Designing a nanobody against UPF0235 protein A2Y70_05550

The target was the bacterial UPF0235 protein A2Y70_05550: MATLLTVKVQPRAKAPGVEKLGPGVFRVRVVAAPEKGRANREVAERLAEYLDVPPSRLTLVRGAASSHKKFRLEP

The starting nanobody, numbered sequentially along its chain, was: QLQLVESGGGLVQAGGSMRLSCAASRNIESLTMGWHRQAPGKQRELVAKIRGTSTDYADSVKGRFTISRDNTKNTVYLQMNSLKVEDTAVYYCAALDPAAQDRYWGQGTQVTVSS

Co-folded model of the target and the binder:
Amino acid sequence: MATLLTVKVQPRAKAPGVEKLGPGVFRVRVVAAPEKGRANREVAERLAEYLDVPPSRLTLVRGAASSHKKFRLEP
Amino acid sequence: QLQLVESGGGLVQAGGSMRLSCAASRNIESLTMGWHRQAPGKQRELVAKIRGTSTDYADSVKGRFTISRDNTKNTVYLQMNSLKVEDTAVYYCAALDPAAQDRYWGQGTQVTVSS
């Protein structure tokens, strides 16, 4: 069963990383500027690393242009 | 929660060997355990991880480094052989509880490789 994750994005961060804010809710700090394609790719990569899953298991499903995003984590 | 304490770092000549240890405050059998490193001016990077019997390594350390664990001692090891100057970094023990999606980090231990 797929799991829905809420992600709050902070772009242009000097100290990139992932912080769990609560069940299924994460803050992701990325180096990339807020240009949508780069920041979104880095968010997915860092979140996948944190969760120890392949990036292909994460799909951005909402908020591509927003600092508040939803990802689906596939089984 | 989970406390992680690294030991075994220090100064070593290039070509030498060193073993890092990470003592955990509770059972680690169900966790993904790993080592990350951060060199000056660089971002922290994964070096090795272990979950169950499955291991994975960064390309830059394959064949030289070995991660292992002793679940009865709640301890994870990193055996580092054929060390290079570019392996100089602070090495951090890390744990992931995949069920809770919680990550834990140690304070780090310095490894310095001199030529």

Every structure and every shift in binding described here came from computation, not experiment.

Candidate 1. When the binder took on R103K, the predicted result was weaker binding. In CDR3, R103 had rested against the target's Y50 and hydrogen-bonded to the backbone of target E49 and Y50. With lysine, the complex could not be modelled reliably, perhaps because the starting design depended on arginine's broader hydrogen-bonding reach. The starting design remained the running best.

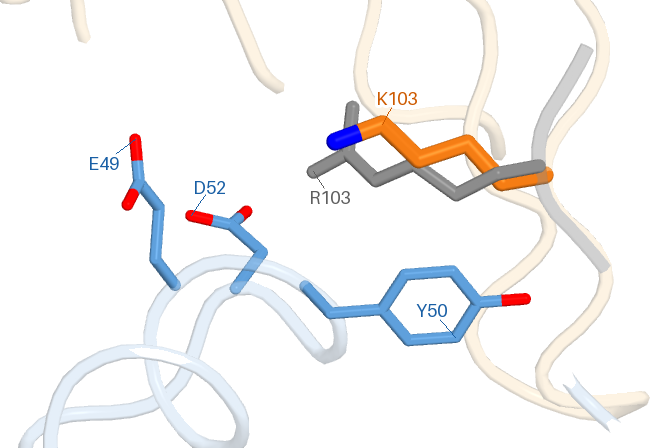
R103K beside target E49, Y50 and D52, with the old side chain in gray, the new one in orange and target residues in blue. These views use one predicted model apiece and draw its polar contacts as dashes; the description keeps to bonds found in a majority of the models.

Candidate 2. All told, the D102V variant was predicted to bind far more weakly. D102, also in CDR3, had formed a salt bridge with the target's K20. Valine has no charge to offer that lysine, which may explain why no dependable binding arrangement emerged.

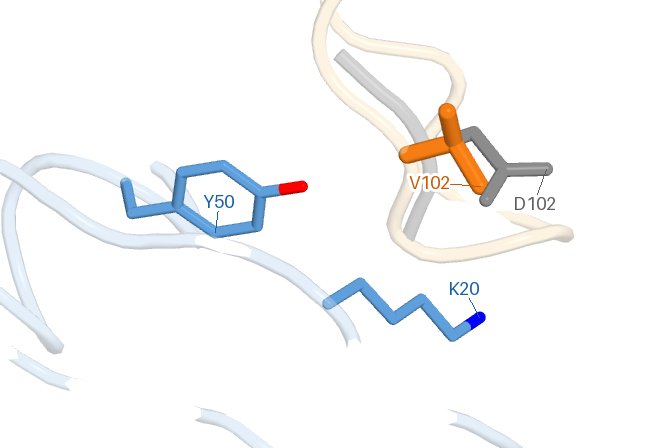
D102V beside target K20 and Y50.

Candidate 3. Next came A100T, which helped predicted binding. Alanine and threonine at this CDR3 position both hydrogen-bonded through their backbone to the target's K20, so the contacts did not explain the gain. A100T was carried forward into the running best.

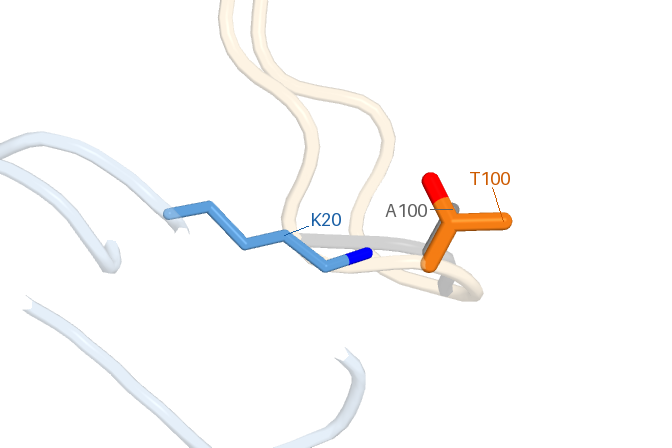
A100T beside target K20.

Candidate 4. Computed affinity following T100L, Q101L and R103K turned out far lower, and the mutations were dropped. The original CDR3 residues had together engaged the target's K20, F26, E49, Y50 and L51. The variant could not be placed on the target with confidence. R103K had caused similar trouble alone, but its share here could not be separated from that of the leucines.

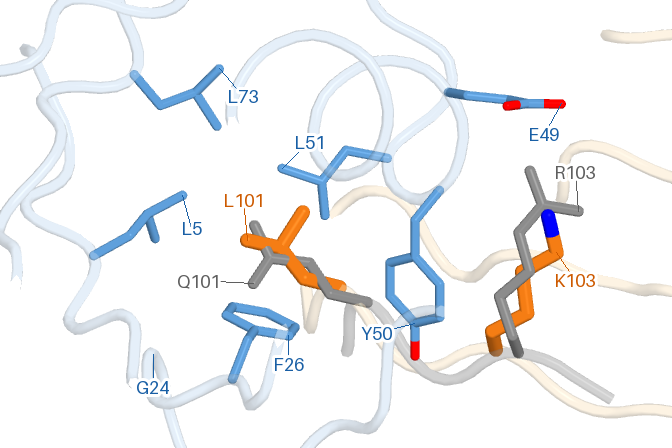
Q101L and R103K with nearby target residues, including F26, E49, Y50 and L51.

Candidate 5. When the binder took on E29R, P98R and R103K, the modelled result was better binding. Position 29 in CDR1 made no lasting contact before or after, while R98 in CDR3 just brushed the target's L51, D52 and V53. K103 kept its packing and its own backbone's hydrogen bond with target Y50, but lost arginine's bonds to the target backbone. Extra positive charge may have suited the acidic surface around target D52. Since R103K alone had hurt, the background evidently mattered. All three mutations joined the running best.

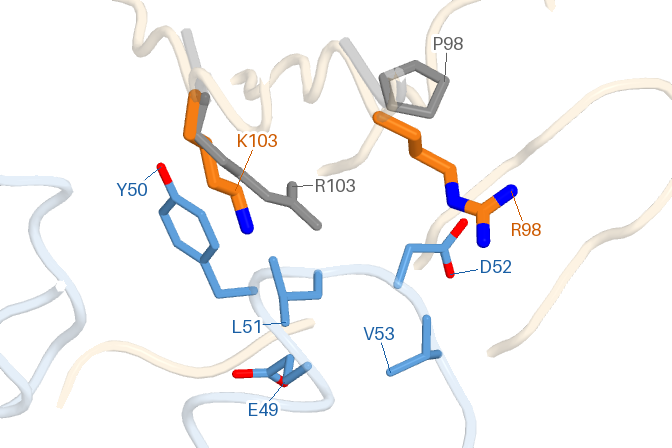
R103K and P98R beside the target stretch from E49 to V53.

Candidate 6. Overall, the T100A, Q101L and K103R variant was expected to bind far more weakly. L101 still lay against the target's F26 and L51, but its backbone hydrogen bond to target Y50 disappeared. A100 and R103 stayed in contact with target K20 and Y50, respectively. Elsewhere, binder T32 let go of target D52, and binder Q43 of target P16. The missing hydrogen bonds may have contributed, though no single mutation could be blamed.

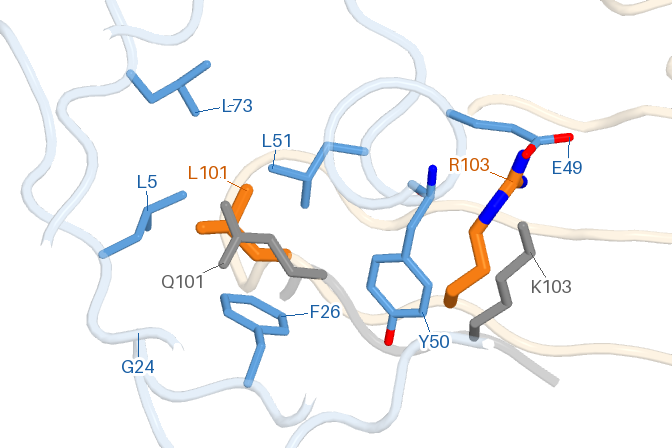
Q101L and K103R with nearby target residues, including F26, E49, Y50 and L51.

Candidate 7. Then there was R51K, which hurt predicted binding. In CDR2, R51 had formed a salt bridge with the target's D52, whereas the shorter lysine hardly reached it. Binder R98 picked up a salt bridge to that aspartate and hydrogen bonds to the nearby target backbone, but binder T32 and L96 lost packing against target D52 and Y50, respectively. Keeping the positive charge was apparently not enough here.

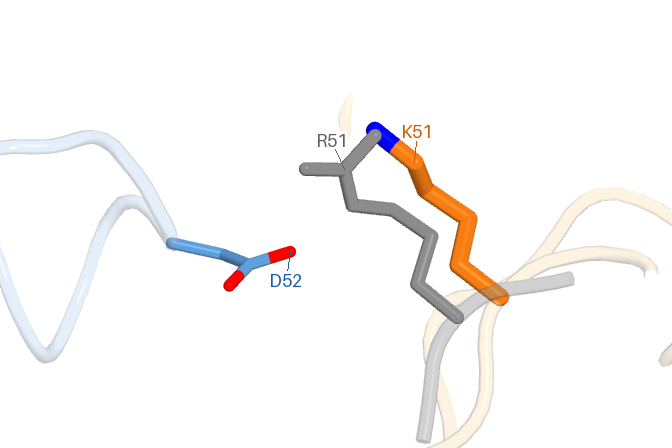
R51K beside target D52.

Candidate 8. Predicted affinity following D97N, A99S and Q101L turned out about the same, so the running best stood. Binder positions 97 and 99 had no stable contacts either way. L101 preserved glutamine's packing against the target's F26 and L51, and this time also its backbone hydrogen bond to target Y50. The binder's framework H36 gained hydrogen bonds to target E49 and D52 while binder T32 released D52, possibly an even trade.

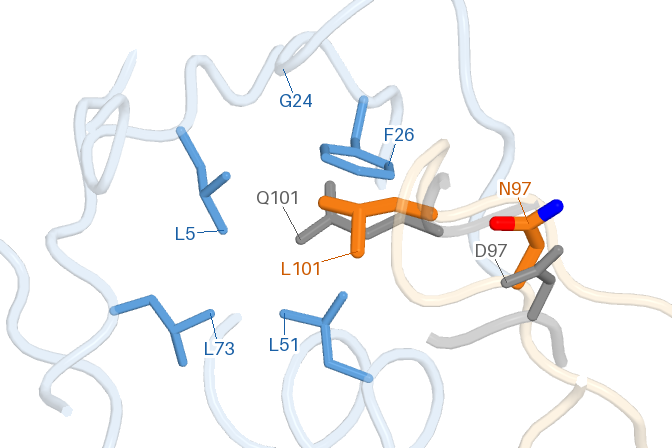
Q101L and D97N, shown with target L5, G24, F26, L51 and L73.

Candidate 9. Giving the binder K49V resulted in a large predicted loss of binding. Valine at this CDR2 position still touched the target's D52 but could not reproduce lysine's salt bridge. The binder shifted, losing the hydrogen bonds from its T32 to target D52 and from its Q43 to target R46. New contacts from framework H36 and R44 apparently did not compensate, suggesting that the lysine had helped hold the binder in place.

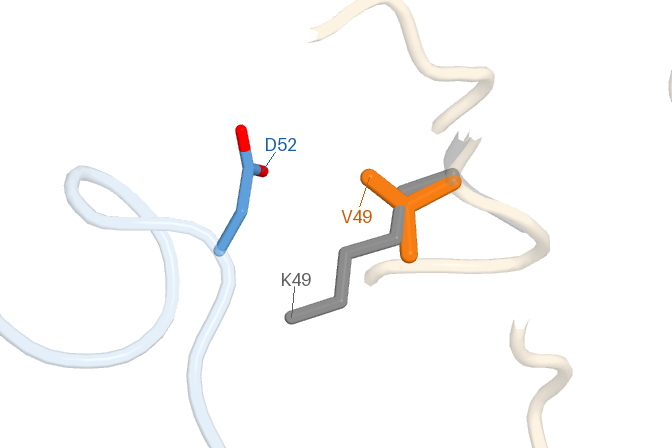
K49V beside target D52, with the old binder laid onto the new pose.

Candidate 10. All told, the R51I, R98L and K103R variant was computed to bind far more weakly. I51 gave up the salt bridge to the target's D52, and neither it nor L98 held a steady contact. R103 gained a salt bridge to that aspartate and hydrogen bonds to the target backbone, while binder T32 lost its grip. Swapping two arginines for hydrophobic residues near an acidic patch plausibly outweighed the gains.

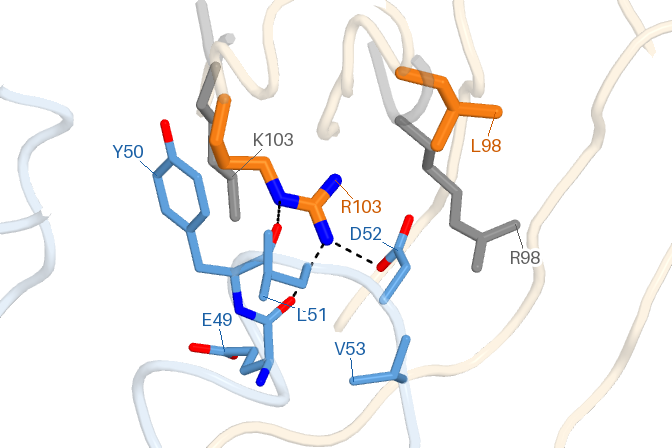
K103R and R98L beside the target stretch from E49 to V53.

Candidate 11. Next up were R98M, A99S and Q101L, which together sharply reduced predicted binding. M98 left the patch around the target's D52 and only grazed target L73. L101 kept glutamine's contacts and S99 made none that lasted, while target D52 lost binder T32 and gained a salt bridge with binder K103. A99S and Q101L had been tolerated in candidate 8, so losing R98's charge was a likely cause, although that candidate had also carried D97N.

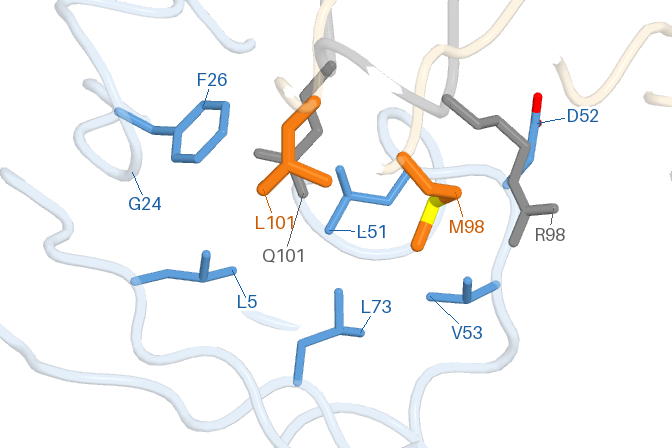
Q101L and R98M with nearby target residues, including F26, L51, D52 and L73.

Candidate 12. Modelled affinity following A99S alone was essentially unchanged. Neither residue at this CDR3 position engaged the target consistently, so the added hydroxyl probably had little to act on. Binder R51 gained a hydrogen bond to the backbone of target D52 without evident benefit, and the mutation was not kept.

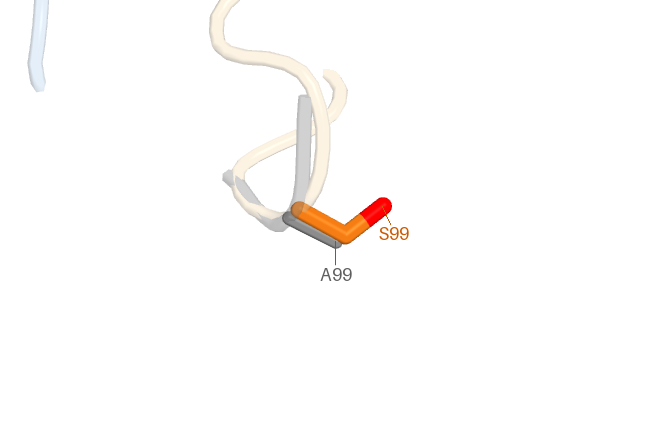
A99S, with no target residue close enough to be drawn.

Candidate 13. When the binder took on T32H, K49E and K103F, the result was a steep fall in predicted binding. T32 in CDR1 and K49 in CDR2 had both held the target's D52, and K103 had lain against target Y50. No trustworthy complex emerged. Glutamate would be expected to repel the target aspartate, though the bulky new rings could also have interfered.

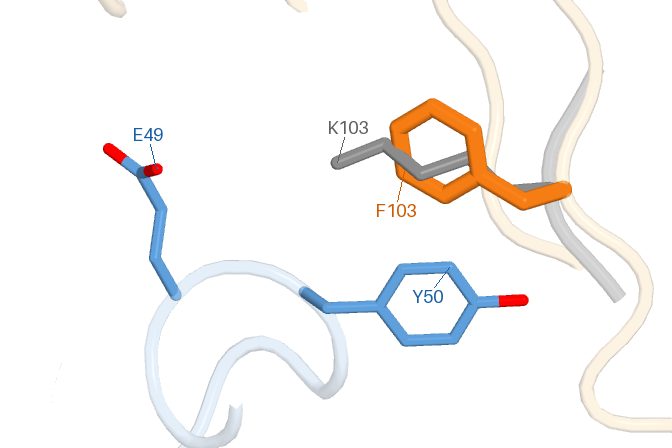
K103F beside target E49 and Y50, with the variant laid onto the earlier design's pose.

Candidate 14. Taken as a whole, the T32N, L96V and Q101I variant was predicted to bind far more weakly. L96 in CDR3 had nestled against the target's Y50, L51 and D52, and the other two positions had supplied both packing and hydrogen bonds. The variant's placement was too uncertain to read new contacts from. Valine's shorter reach, isoleucine's branching near the backbone or asparagine's different geometry might each have spoiled the fit.

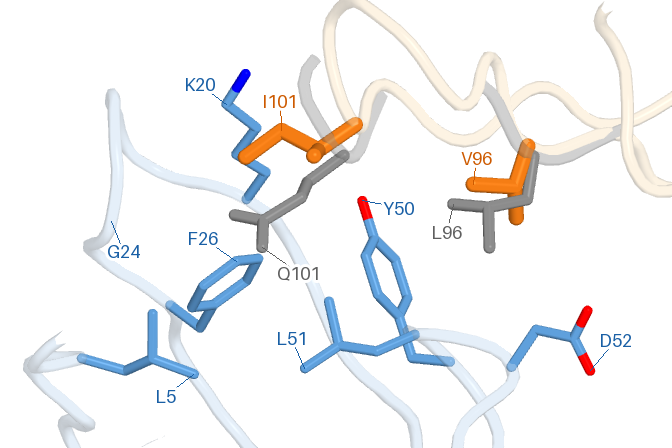
Q101I and L96V near target F26, Y50, L51 and D52, with the variant laid onto the earlier design's pose.

Candidate 15. Then came R51I, Q101V and K103R, which greatly hurt predicted binding. Again there was no reliable model of the complex. I51 could not supply arginine's salt bridge to the target's D52, and V101 may have been too short to cover target F26 and L51. With the mutations made together, both explanations remained tentative.

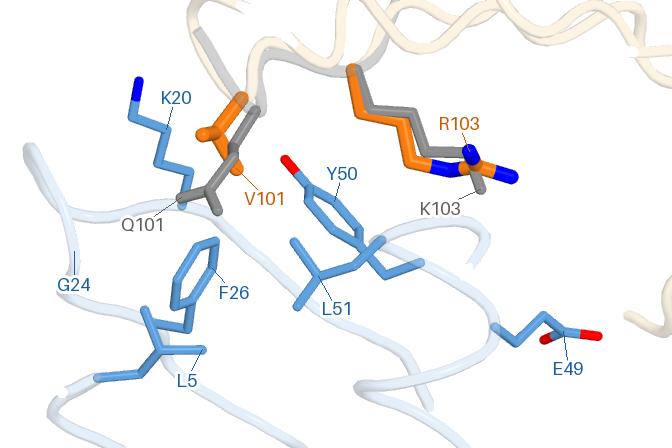
Q101V and K103R near target F26, E49, Y50 and L51, with the variant laid onto the earlier design's pose.

Candidate 16. Expected affinity following R51H turned out lower. Histidine, shorter than arginine and mostly neutral, lost the salt bridge to the target's D52 and found no steady replacement. As with R51K, binder R98 paired with that aspartate instead and binder T32 stopped packing against it, an exchange that again seemed to fall short.

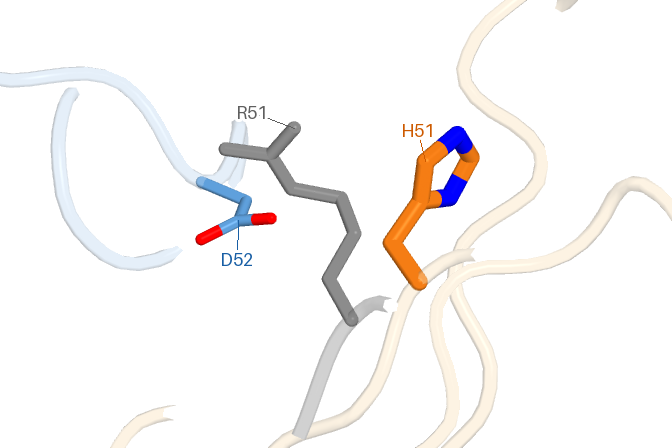
R51H beside target D52.

Candidate 17. When the binder took on R51K, D97N and Q101L, the predicted result was improved binding, and all three were kept. Neither K51 nor N97 held a steady contact, while L101 retained its packing against the target's F26 and L51 and its backbone hydrogen bond to target Y50. As in candidate 8, binder H36 bonded to target E49 and D52 while binder T32 let go. That arrangement may have made R51's salt bridge dispensable, but the contacts did not explain why this combination came out ahead when R51K alone had hurt.

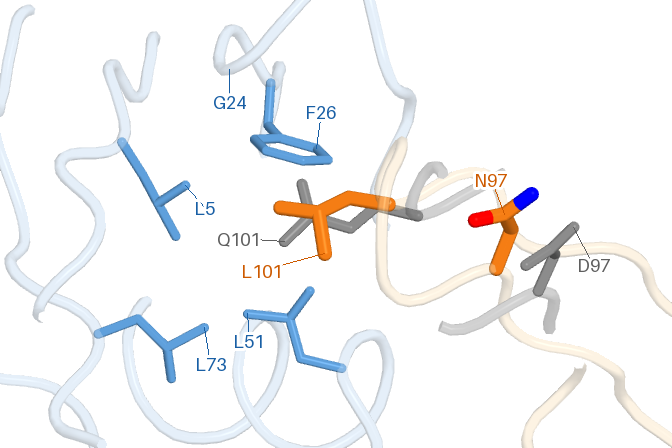
Q101L and D97N, shown with target L5, G24, F26, L51 and L73.

Candidate 17 was the best design overall, with a confidently modelled interface and far better predicted binding than the start. It carried E29R, R51K, D97N, P98R, A100T, Q101L and R103K: QLQLVESGGGLVQAGGSMRLSCAASRNIRSLTMGWHRQAPGKQRELVAKIKGTSTDYADSVKGRFTISRDNTKNTVYLQMNSLKVEDTAVYYCAALNRATLDKYWGQGTQVTVSS

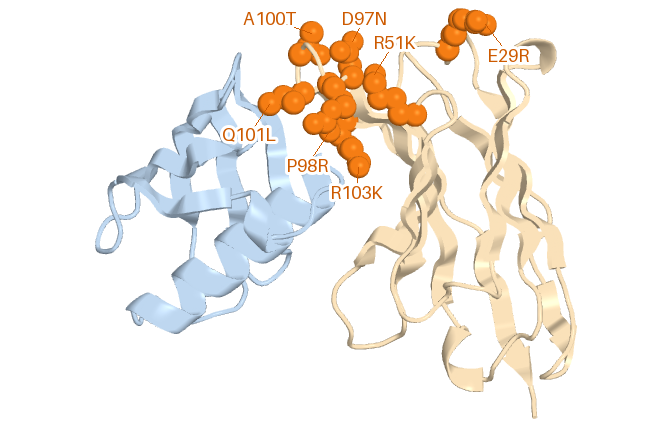
The whole final complex, with the target in pale blue, the binder in pale orange and side chains that differ from the start as orange spheres.

Against this target, the predictions favored positive charges and hydrogen-bond donors around its acidic E49 and D52. In the final model, binder K103 formed a salt bridge with target D52 and lay against target Y50, while binder K49 packed against that aspartate and bonded to its backbone. The framework took part too, with R44 pairing with target E49, H36 bonding to both acids, and Q43 and L46 resting on target R46 and D52, respectively. The target's K20 called for the opposite charge, supplied by binder D102. Nearby, at binder position 100, threonine did better than alanine.

The predictions also favored keeping the target's F26 and L51 covered, with leucine at binder position 96 and leucine or glutamine at 101, its backbone bonded to target Y50. Arginine at binder position 98 appeared useful despite its light contacts, though it ended up near the like-charged target R57.

The clearest things to avoid were valine in place of binder K49 or D102. Hydrophobic replacements at binder positions 51 and 98, a reversed charge at 49, and side chains branched near the backbone at 96 and 101 also fared poorly, but were only tried in combinations. Finally, the predictions argued against judging a mutation in just one setting, since R103K and R51K each hurt alone and yet both ended up in the best design.